An aspartate sits between a phenylalanine and a serine, in a short loop joining two helices of the target, a carph-isopro domain-containing protein from an unclassified Methylobacterium. The binder was an antibody Fv whose starting version could not be placed reliably on this protein. All structures were computer models, and every effect on binding was predicted from them rather than measured.

Target sequence: MSKVKGIIDRFDSAYEVARALNLRNTTQVAQMIKRDSIPAWHWVRLVEAGKERGIVITFEELARMHARPTLTTARPIQLAH

Starting Fv: VH: QVQLQQSDAELVKPGASVKISCKASGYTYAYPYIHWVKQKPEQGLEWIGYINLSTGITKYNEKFKGKATLTADKSSSTAYMQLNSLTSEDSAVYFCKMQPEEYWGQGTTLTVSS VL: DIVMTQSQKFMSTSLGNRVSVTCKASQNIGEDVAWFQQKPGQSPKTLIYSADLRESGVPDRFTGSGSGTDFTLTINNVQSEDLAEYFCQQSYNGPKTFGGGTKLEIK

Computed backbone of the complex, before any changes:
Amino acid sequence: MSKVKGIIDRFDSAYEVARALNLRNTTQVAQMIKRDSIPAWHWVRLVEAGKERGIVITFEELARMHARPTLTTARPIQLAH
Amino acid sequence: QVQLQQSDAELVKPGASVKISCKASGYTYAYPYIHWVKQKPEQGLEWIGYINLSTGITKYNEKFKGKATLTADKSSSTAYMQLNSLTSEDSAVYFCKMQPEEYWGQGTTLTVSS
Amino acid sequence: DIVMTQSQKFMSTSLGNRVSVTCKASQNIGEDVAWFQQKPGQSPKTLIYSADLRESGVPDRFTGSGSGTDFTLTINNVQSEDLAEYFCQQSYNGPKTFGGGTKLEIK
């Protein structure tokens, strides 16, 4: 299970998340789930959108999700806009 | 492991109300959604709505507003769906489903018979 | 409401074959499609979410694909336990809606 999916699914829908993050469509949300990564420039908006909805998301939680599981493997950098 | 245990089958008369329960256990996320789905063999699956088990926030499919009322008891981790003014069209199997942890209840058969 | 159409109500195949179940959305829904399996007399089971991601415990012979309006669930090496009805569901916007289902029969 994607850790990012666990965050996204706390919201009503991927559409709601896309709106909260000012994304053009939910494809970018799906890519975050697939890559298991939320770009850091979205974190503040995501936490605030959660707060507005009674959803708890913390910066510590986001940071730990993006920490590498080991030092032995580096995944290719995937930058999508 | 997540488990959703639904209440037993119901046989009721037209015009009555019924309350179906869905007790959740073994989930790890503190704010799960419980979705309700209606299934009739010839009409397929219909999404009724959801309730957040911790906050009580609900959302309804407009088709089921007035028919269904979703409530929750956080202390017992139990979601409830009340169906009002029952007719034969309400005869179906009703499922609860958890999100984000994707588990389904076993279903509750409702038979509305005159 | 967004309409999800599964044009094949029934499909028949043999053990070991490859079969594809299709689903078409009435508008672009990105990748916001899930696929469910319902065996006779059982509750549905989530197979695929976000168009192509398998749920935990789902065999890798189940694969999802597609984006926009056209989505496919592919079952490779069909097994006898795959006798079931398969539904797609959108969660993009409005009330969540399901396809009409595709019953897979195994000869």
């Amino acid at each position: 299970m994607s850790k990012v999916k666990g965050i996204i699914d706390r919201f009503d829908s991927a559409y709601e998340v896309a709106r909260a993050l000012n994304l053009r469509n939910t494809t970018q949300v799906a890519q975050m789930i697939k890559r298991d990564s939320i770009p850091a420039w979205h974190w503040v908006r995501l936490v605030e959108a959660g707060k507005e909805r009674g959803i708890v998301i913390t910066f510590e939680e986001l940071a730990r999700m993006h920490a590498r599981p080991t030092l032995t493997t580096a995944r290719p950098i995937q930058l999508a806009h | 492991q997540v488990q959703l245990q639904q209440s037993d089958a119901e046989l009721v008369k037209p015009g009555a109300s019924v309350k179906i329960s869905c007790k959740a256990s073994g989930y790890t996320y503190a704010y799960p959604y419980i979705h309700w789905v209606k299934q009739k063999p010839e009409q397929g699956l219909e999404w009724i709505g959801y309730i957040n088990l911790s906050t009580g926030i609900t959302k309804y499919n407009e088709k089921f507003k007035g028919k269904a009322t979703l409530t929750a008891d956080k202390s017992s981790s139990t979601a409830y769906m009340q169906l009002n003014s029952l007719t034969s069209e309400d005869s179906a199997v009703y499922f609860c489903k958890m999100q984000p942890e994707e588990y389904w209840g076993q279903g509750t058969t409702l038979t509305v018979s005159s | 409401d967004i309409v999800m159409t599964q044009s094949q109500k029934f499909m028949s195949t043999s053990l070991g074959n490859r079969v594809s179940v299709t689903c078409k959305a009435s508008q672009n829904i990105g990748e916001d499609v899930a696929w469910f399996q319902q065996k006779p007399g059982q509750s549905p089971k989530t197979l695929i979410y976000s168009a192509d991601l398998r749920e935990s415990g789902v065999p890798d012979r189940f694969t999802g694909s597609g984006s926009g309006t056209d989505f496919t669930l592919t079952i490779n090496n069909v097994q006898s336990e795959d006798l079931a009805e398969y539904f797609c569901q959108q969660s993009y916007n409005g009330p969540k809606t399901f396809g009409g289902g595709t019953k897979l029969e195994i000869k």

Numbering runs sequentially along each chain. Antibody residues are marked heavy or light, and all others belong to the target.

## Variant 1

The predicted effect of heavy Y33F, heavy P100K and light G30K was reduced target engagement relative to the starting design. Neither version settled into a dependable position, so contacts could not explain the difference. The starting design remained the current lead.

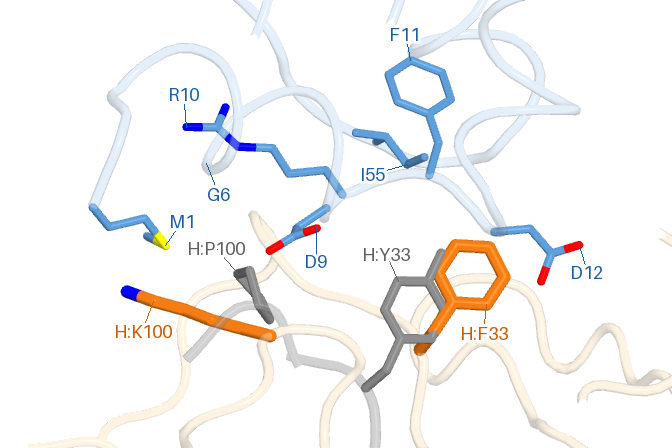
Heavy Y33F and P100K near target Asp9, Arg10, Phe11 and Asp12, with old side chains gray, new ones orange and target residues blue. Throughout, dashed lines are the polar contacts of just the one model drawn; the text goes by what most predictions agree on, which may be fewer bonds.

## Variant 2

With heavy Q99R, light E55Y and light Y92E, the predicted interaction was greatly reinforced. A defined complex appeared. Heavy Arg99, in CDR-H3, lay against Asp9 and Asp12, forming a salt bridge with the first and a hydrogen bond to the backbone of the second. Light Tyr55 rested on Lys5, and light Glu92 on Tyr15. A long, positive side chain plausibly suited this acidic patch better than glutamine, though the swaps shared the credit. All three were carried forward as the current lead.

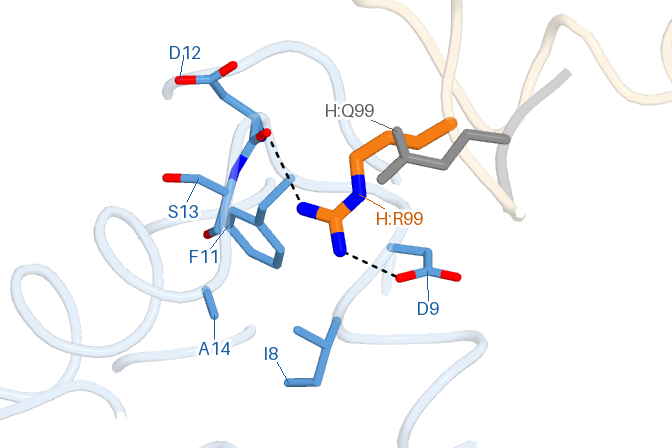
Heavy Q99R beside target Asp9, Phe11, Asp12 and Ser13.

## Variant 3

Introducing heavy L53I, light I29V and light E31Y lowered the predicted affinity. The first two positions had no consistent target contact before or after. In CDR-L1, light Tyr31 lay along Thr27 and Ala30 but lacked the glutamate's hydrogen bond to Thr27, and heavy Tyr31 left Asp9. Those losses may have outweighed the ring's wider contact.

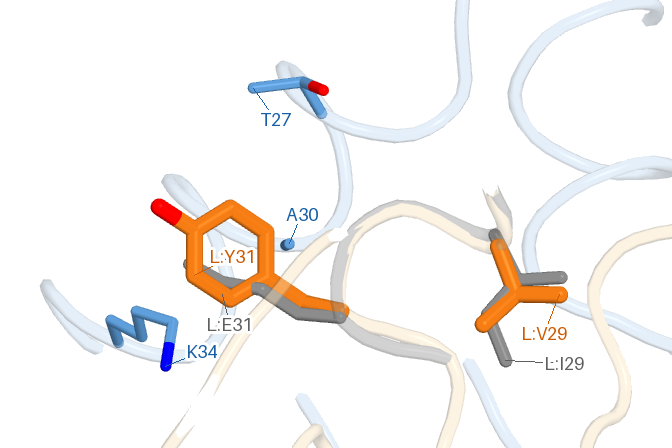
Light E31Y and I29V near target Thr27, Ala30 and Lys34, with the old binder overlaid on the new pose.

## Variant 4

For heavy Y50A, heavy N52G and light S56K, the computed outcome against the current lead was a wash. Shortening the CDR-H2 side chains removed heavy Tyr50's contact with Asp12 and heavy Asn52's hydrogen bond to the Arg53 backbone. Light Lys56 lost the serine's faint touch on Met1. The antibody shifted, bringing heavy Tyr33 onto Arg10 and heavy Tyr31 onto Val56, which may have compensated. The swaps were not kept.

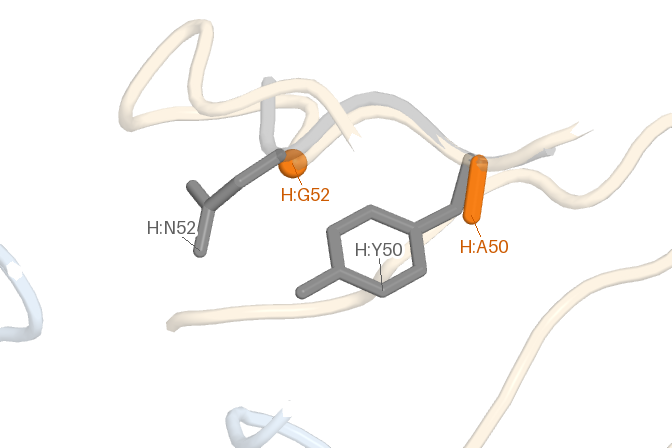
Heavy Y50A and N52G, with the old binder overlaid on the new pose and no target residue close enough to draw.

## Variant 5

The modelled effect of heavy R99Y and light E31Y was sharply reduced engagement. The complex lost its defined arrangement. Tyrosine could not reproduce heavy Arg99's salt bridge to Asp9, and this was the likelier cause, since light E31Y had been compatible with a docked complex in variant 3.

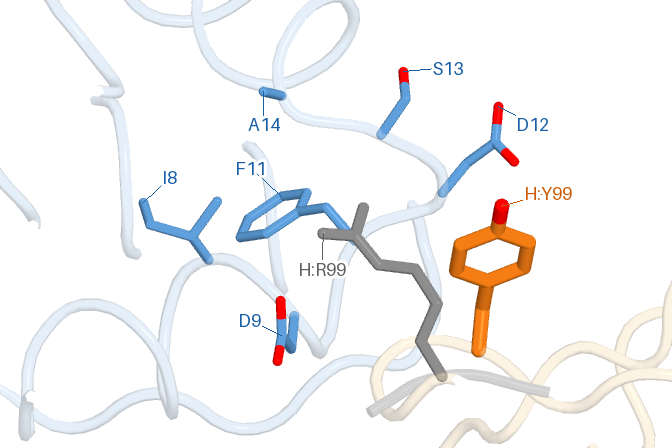
Heavy R99Y near target Asp9, Phe11 and Asp12, with the variant overlaid on the earlier pose.

## Variant 6

With heavy Y31K, light Y55V and light K96Y, the predicted interaction was severely undermined. No reliable placement survived. In the current lead, heavy Tyr31 covered Asp9 and Arg10, light Tyr55 leaned on Lys5, and light Lys96 formed a salt bridge with Asp12. Removing two rings and a charge pair together probably left too little support.

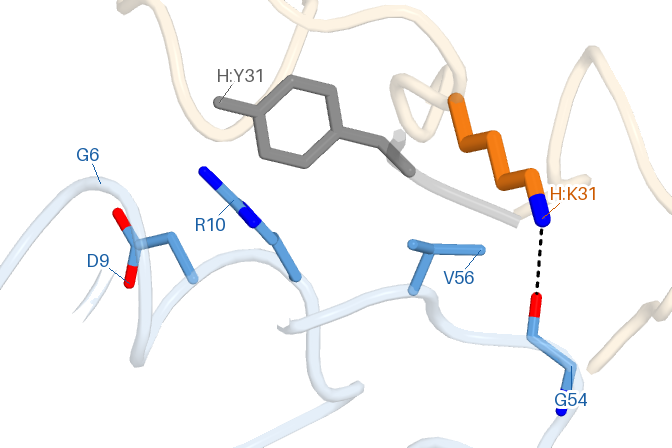
Heavy Y31K near target Asp9, Arg10, Gly54 and Val56.

## Variant 7

Introducing heavy Y31H, heavy Y50R and light Y49F lowered the expected affinity. Light Phe49, in the framework, preserved the tyrosine's contact with Lys5. Heavy Arg50 replaced a ring contact on Asp12 with a salt bridge, and heavy Lys59 made another as the antibody shifted. However, heavy His31 met Val56 instead of Asp9 and Arg10, and heavy Tyr33 left Phe11 and Asp12. Extra charge pairing apparently did not repay the lost aromatic packing.

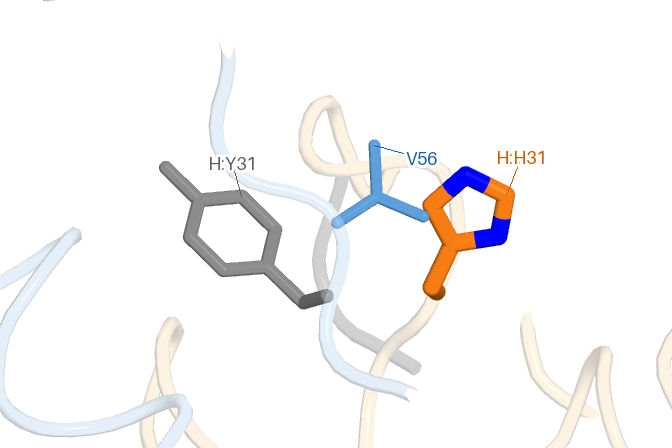
Heavy Y31H beside target Val56, with the old binder overlaid on the new pose.

## Variant 8

The computed outcome for heavy Y31K, heavy Y33E and light Y55E was a large loss. The antibody no longer docked convincingly. Charged side chains had replaced tyrosines that covered Asp9 and Arg10, Phe11 and Asp12, and Lys5, respectively. Besides offering less flat surface, heavy Glu33 may have been repelled by Asp12.

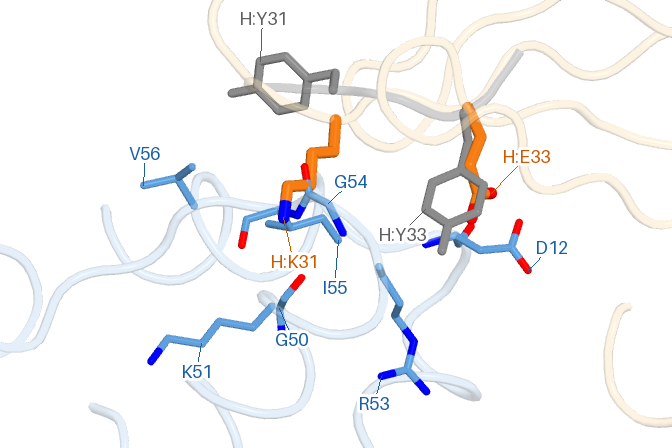
Heavy Y33E and Y31K near target Asp12, Arg53, Ile55 and Val56, with the variant overlaid on the earlier pose.

## Variant 9

The predicted effect of light I29V and light E31D was reduced engagement. Light position 29 again made no lasting contact. Light Asp31, one carbon shorter than glutamate, touched Ala30 but lost the hydrogen bond to Thr27. The antibody also moved, taking heavy Tyr31 off Asp9 and Arg10 and bringing heavy Glu102 near the like-charged Asp9. Any of these changes could have contributed.

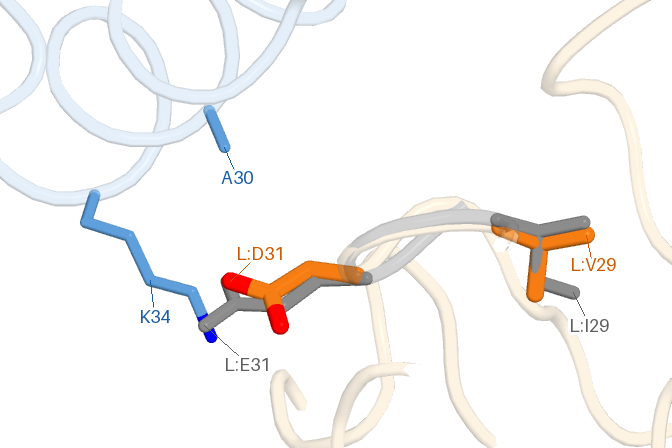
Light E31D and I29V near target Ala30 and Lys34, with the old binder overlaid on the new pose.

## Variant 10

With heavy Y31N and light Y55T, the modelled interaction was undermined. Neither smaller polar residue held on to the target, where the tyrosines had reached Asp9, Arg10 and Lys5. Broad rings can lie along the hydrocarbon stems of arginine and lysine, which may explain their advantage here.

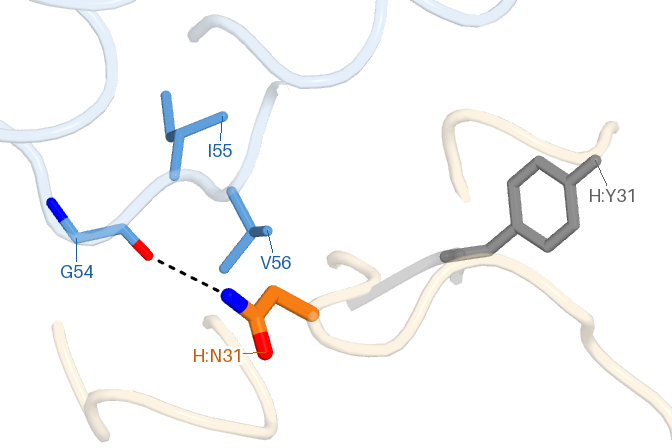
Heavy Y31N near target Gly54, Ile55 and Val56, with the old binder overlaid on the new pose.

## Variant 11

Introducing heavy P100A, light E31Y and light G94P raised the predicted affinity substantially. Light Tyr31 gave up the glutamate's hydrogen bond but now spanned Thr27, Ala30 and Lys34. Heavy Ala100 only grazed Asp9, where proline had rested, while light Pro94 brushed Asp12, Ser13 and Tyr15, which glycine had missed. Elsewhere, heavy His35 reached Asp12, light Asp32 hydrogen-bonded to Thr26 and light Tyr49 met Met1, although heavy Arg99 lost its bond to the Asp12 backbone.

Light E31Y had appeared in two losing variants, so its value probably depended on its companions. Moving proline out of CDR-H3 and into CDR-L3 may have changed how those loops sat. This variant became the current lead.

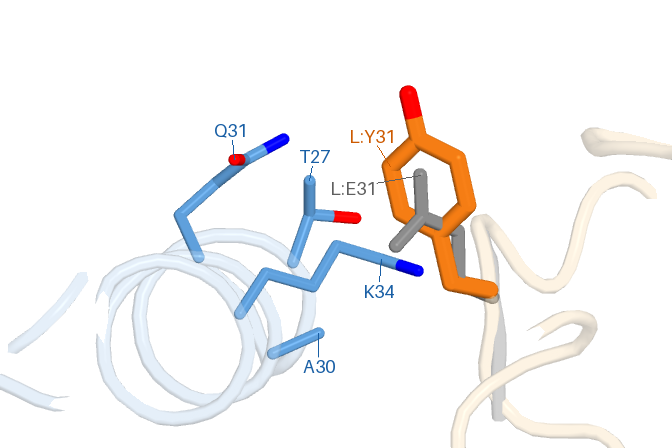
Light E31Y along target Thr27, Ala30, Gln31 and Lys34, with the old binder overlaid on the new pose.

## Variant 12

For heavy Y33N, heavy S54Y and light Y31F, the predicted outcome was a large loss. The model no longer found a trustworthy arrangement. Heavy Asn33 lacked the ring that had covered Phe11 and Asp12, and heavy Tyr54 added bulk where serine had just skimmed Arg53 and Gly54. Light Phe31 removed only a hydroxyl from the ring beside Thr27, Ala30 and Lys34, but its effect could not be separated.

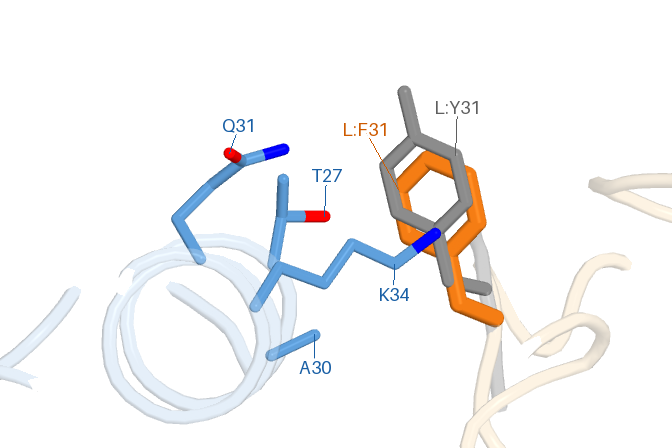
Light Y31F beside target Thr27, Ala30, Gln31 and Lys34.

## Variant 13

The computed effect of light D52S, L53F and P94Y was greatly reduced engagement. In CDR-L2, light Asp52 had formed a salt bridge with Lys34 while light Leu53 lay against it. Both contacts vanished, as did light Tyr31's contact with that lysine. Light Tyr94 gained a hydrogen bond to Asp12, but heavy His35 left it. Releasing Lys34 seemed the main cost.

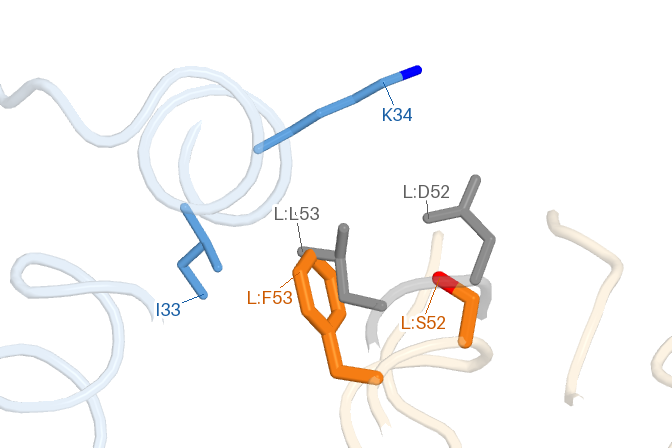
Light L53F and D52S near target Ile33 and Lys34.

## Variant 14

With heavy A30G and heavy S54G, the predicted interaction was reinforced. Both old side chains had been marginal contacts. Heavy Gly30 skimmed Gly54 and Val56 instead of Arg10 and Ile55, and heavy Gly54 made no regular contact.

The gains lay nearby in CDR-H1. Heavy Tyr29 took over Arg10 from heavy Tyr31, and these tyrosines formed backbone-to-backbone hydrogen bonds with Val56 and Gly54, respectively. Glycine's small size and flexibility may have let the main chains meet. Both swaps joined the current lead.

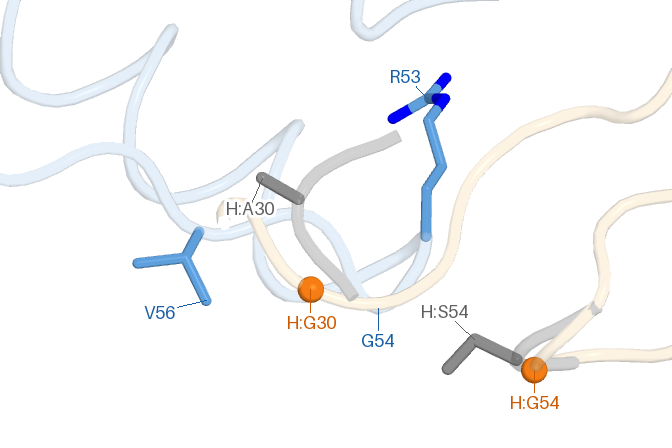
Heavy A30G and S54G near target Arg53, Gly54 and Val56.

## Variant 15

Introducing heavy Y29I and heavy N52D lowered the expected affinity steeply. The binding position became uncertain. Isoleucine removed the ring on Arg10, perhaps unsettling the backbone bond to Val56. Heavy Asn52 had hydrogen-bonded to the Arg53 backbone, and aspartate could not donate such a bond. Since glycine had been tolerated there in variant 4, the added charge or the companion swap may have mattered more than that bond.

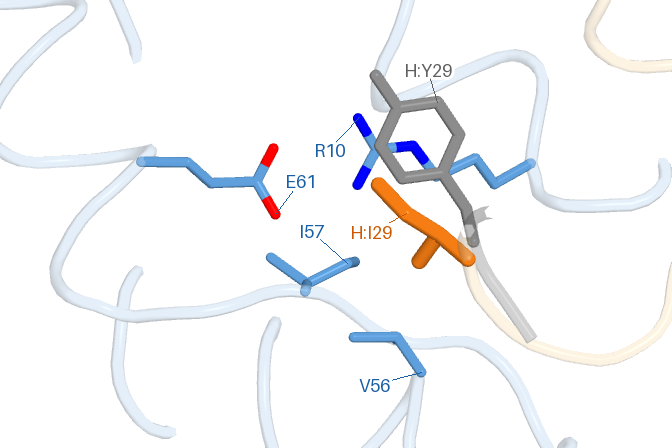
Heavy Y29I near target Arg10, Val56, Ile57 and Glu61, with the variant overlaid on the earlier pose.

## Variant 16

The modelled outcome for light L53F, S56T and E92Y was a large loss. The first two swaps preserved the contact with Lys34 and the faint one with Met1. Light Glu92, in CDR-L3, had nestled against Ala14 and hydrogen-bonded to the backbones of Ala14 and Tyr15, whereas tyrosine only grazed Tyr15, Asn25 and Thr26. Light Tyr31 also left Thr27, and a new salt bridge from heavy Glu102 to Lys5 did not compensate. Glutamate probably suited this spot because exposed backbone amides at the start of a helix welcome a carboxylate.

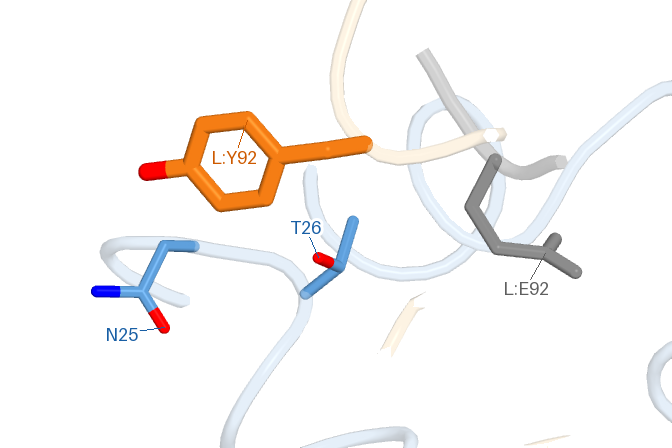
Light E92Y near target Asn25 and Thr26, with the old binder overlaid on the new pose.

## Variant 17

The predicted effect of heavy Y29I, heavy Y50N and light E92A was reduced engagement. Heavy Ile29 lost both Arg10 and Val56, heavy Asn50 lost the tyrosine's hydrogen bond to Asp12, and light Ala92 lost the bonds to Ala14 and Tyr15. Heavy Tyr31's backbone bond to Gly54 also disappeared. Heavy Lys59 gained a salt bridge with Asp12, but as in variant 7, this seemed insufficient.

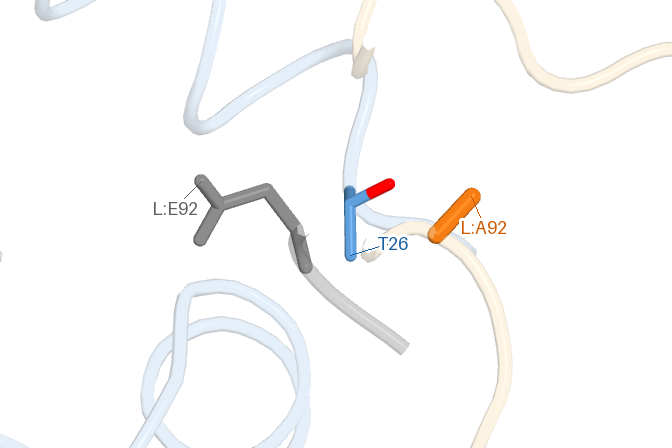
Light E92A near target Thr26, with the old binder overlaid on the new pose.

## What the predictions favored

Variant 14 was the best design overall, with a confidently modelled interface and far better predicted binding than the start. It carried heavy A30G, S54G, Q99R and P100A, and light E31Y, E55Y, Y92E and G94P.

Final Fv: VH: QVQLQQSDAELVKPGASVKISCKASGYTYGYPYIHWVKQKPEQGLEWIGYINLGTGITKYNEKFKGKATLTADKSSSTAYMQLNSLTSEDSAVYFCKMRAEEYWGQGTTLTVSS VL: DIVMTQSQKFMSTSLGNRVSVTCKASQNIGYDVAWFQQKPGQSPKTLIYSADLRYSGVPDRFTGSGSGTDFTLTINNVQSEDLAEYFCQQSENPPKTFGGGTKLEIK

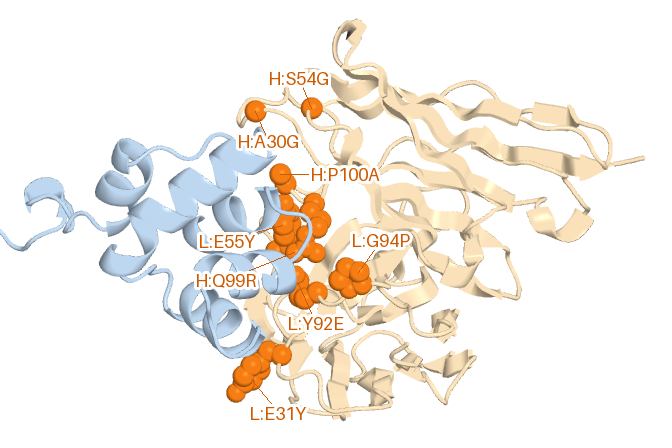
The final complex, with the target pale blue, the binder pale orange and side chains that differ from the start shown as orange spheres.

The predictions favored a mix of positive and aromatic side chains around Asp9 and Asp12. Heavy Arg99 paired with Asp9 despite lying near Lys5, and heavy Ala100 bonded to the Asp9 backbone. Heavy Tyr33, His35 and Tyr50 surrounded Asp12, while heavy Arg99 and light Lys96 bonded to its backbone.

Around this center, the models favored an acid at light 92 for the Ala14 and Tyr15 backbone, and an acid at light 52 for Lys34, flanked by light Leu53 and Tyr31. Tyrosines at light 49 and 55 covered the target's N-terminus. Tyrosines at heavy 29 and 31, with glycines at heavy 30 and 54, suited Arg10 and the backbone of Gly54 and Val56.

Most swaps were tested in groups, so individual preferences remained inferences. The predictions argued against removing the charges at heavy 99, light 52 or light 92, replacing several interface tyrosines with small or charged residues, and trading ring contacts for extra salt bridges to Asp12.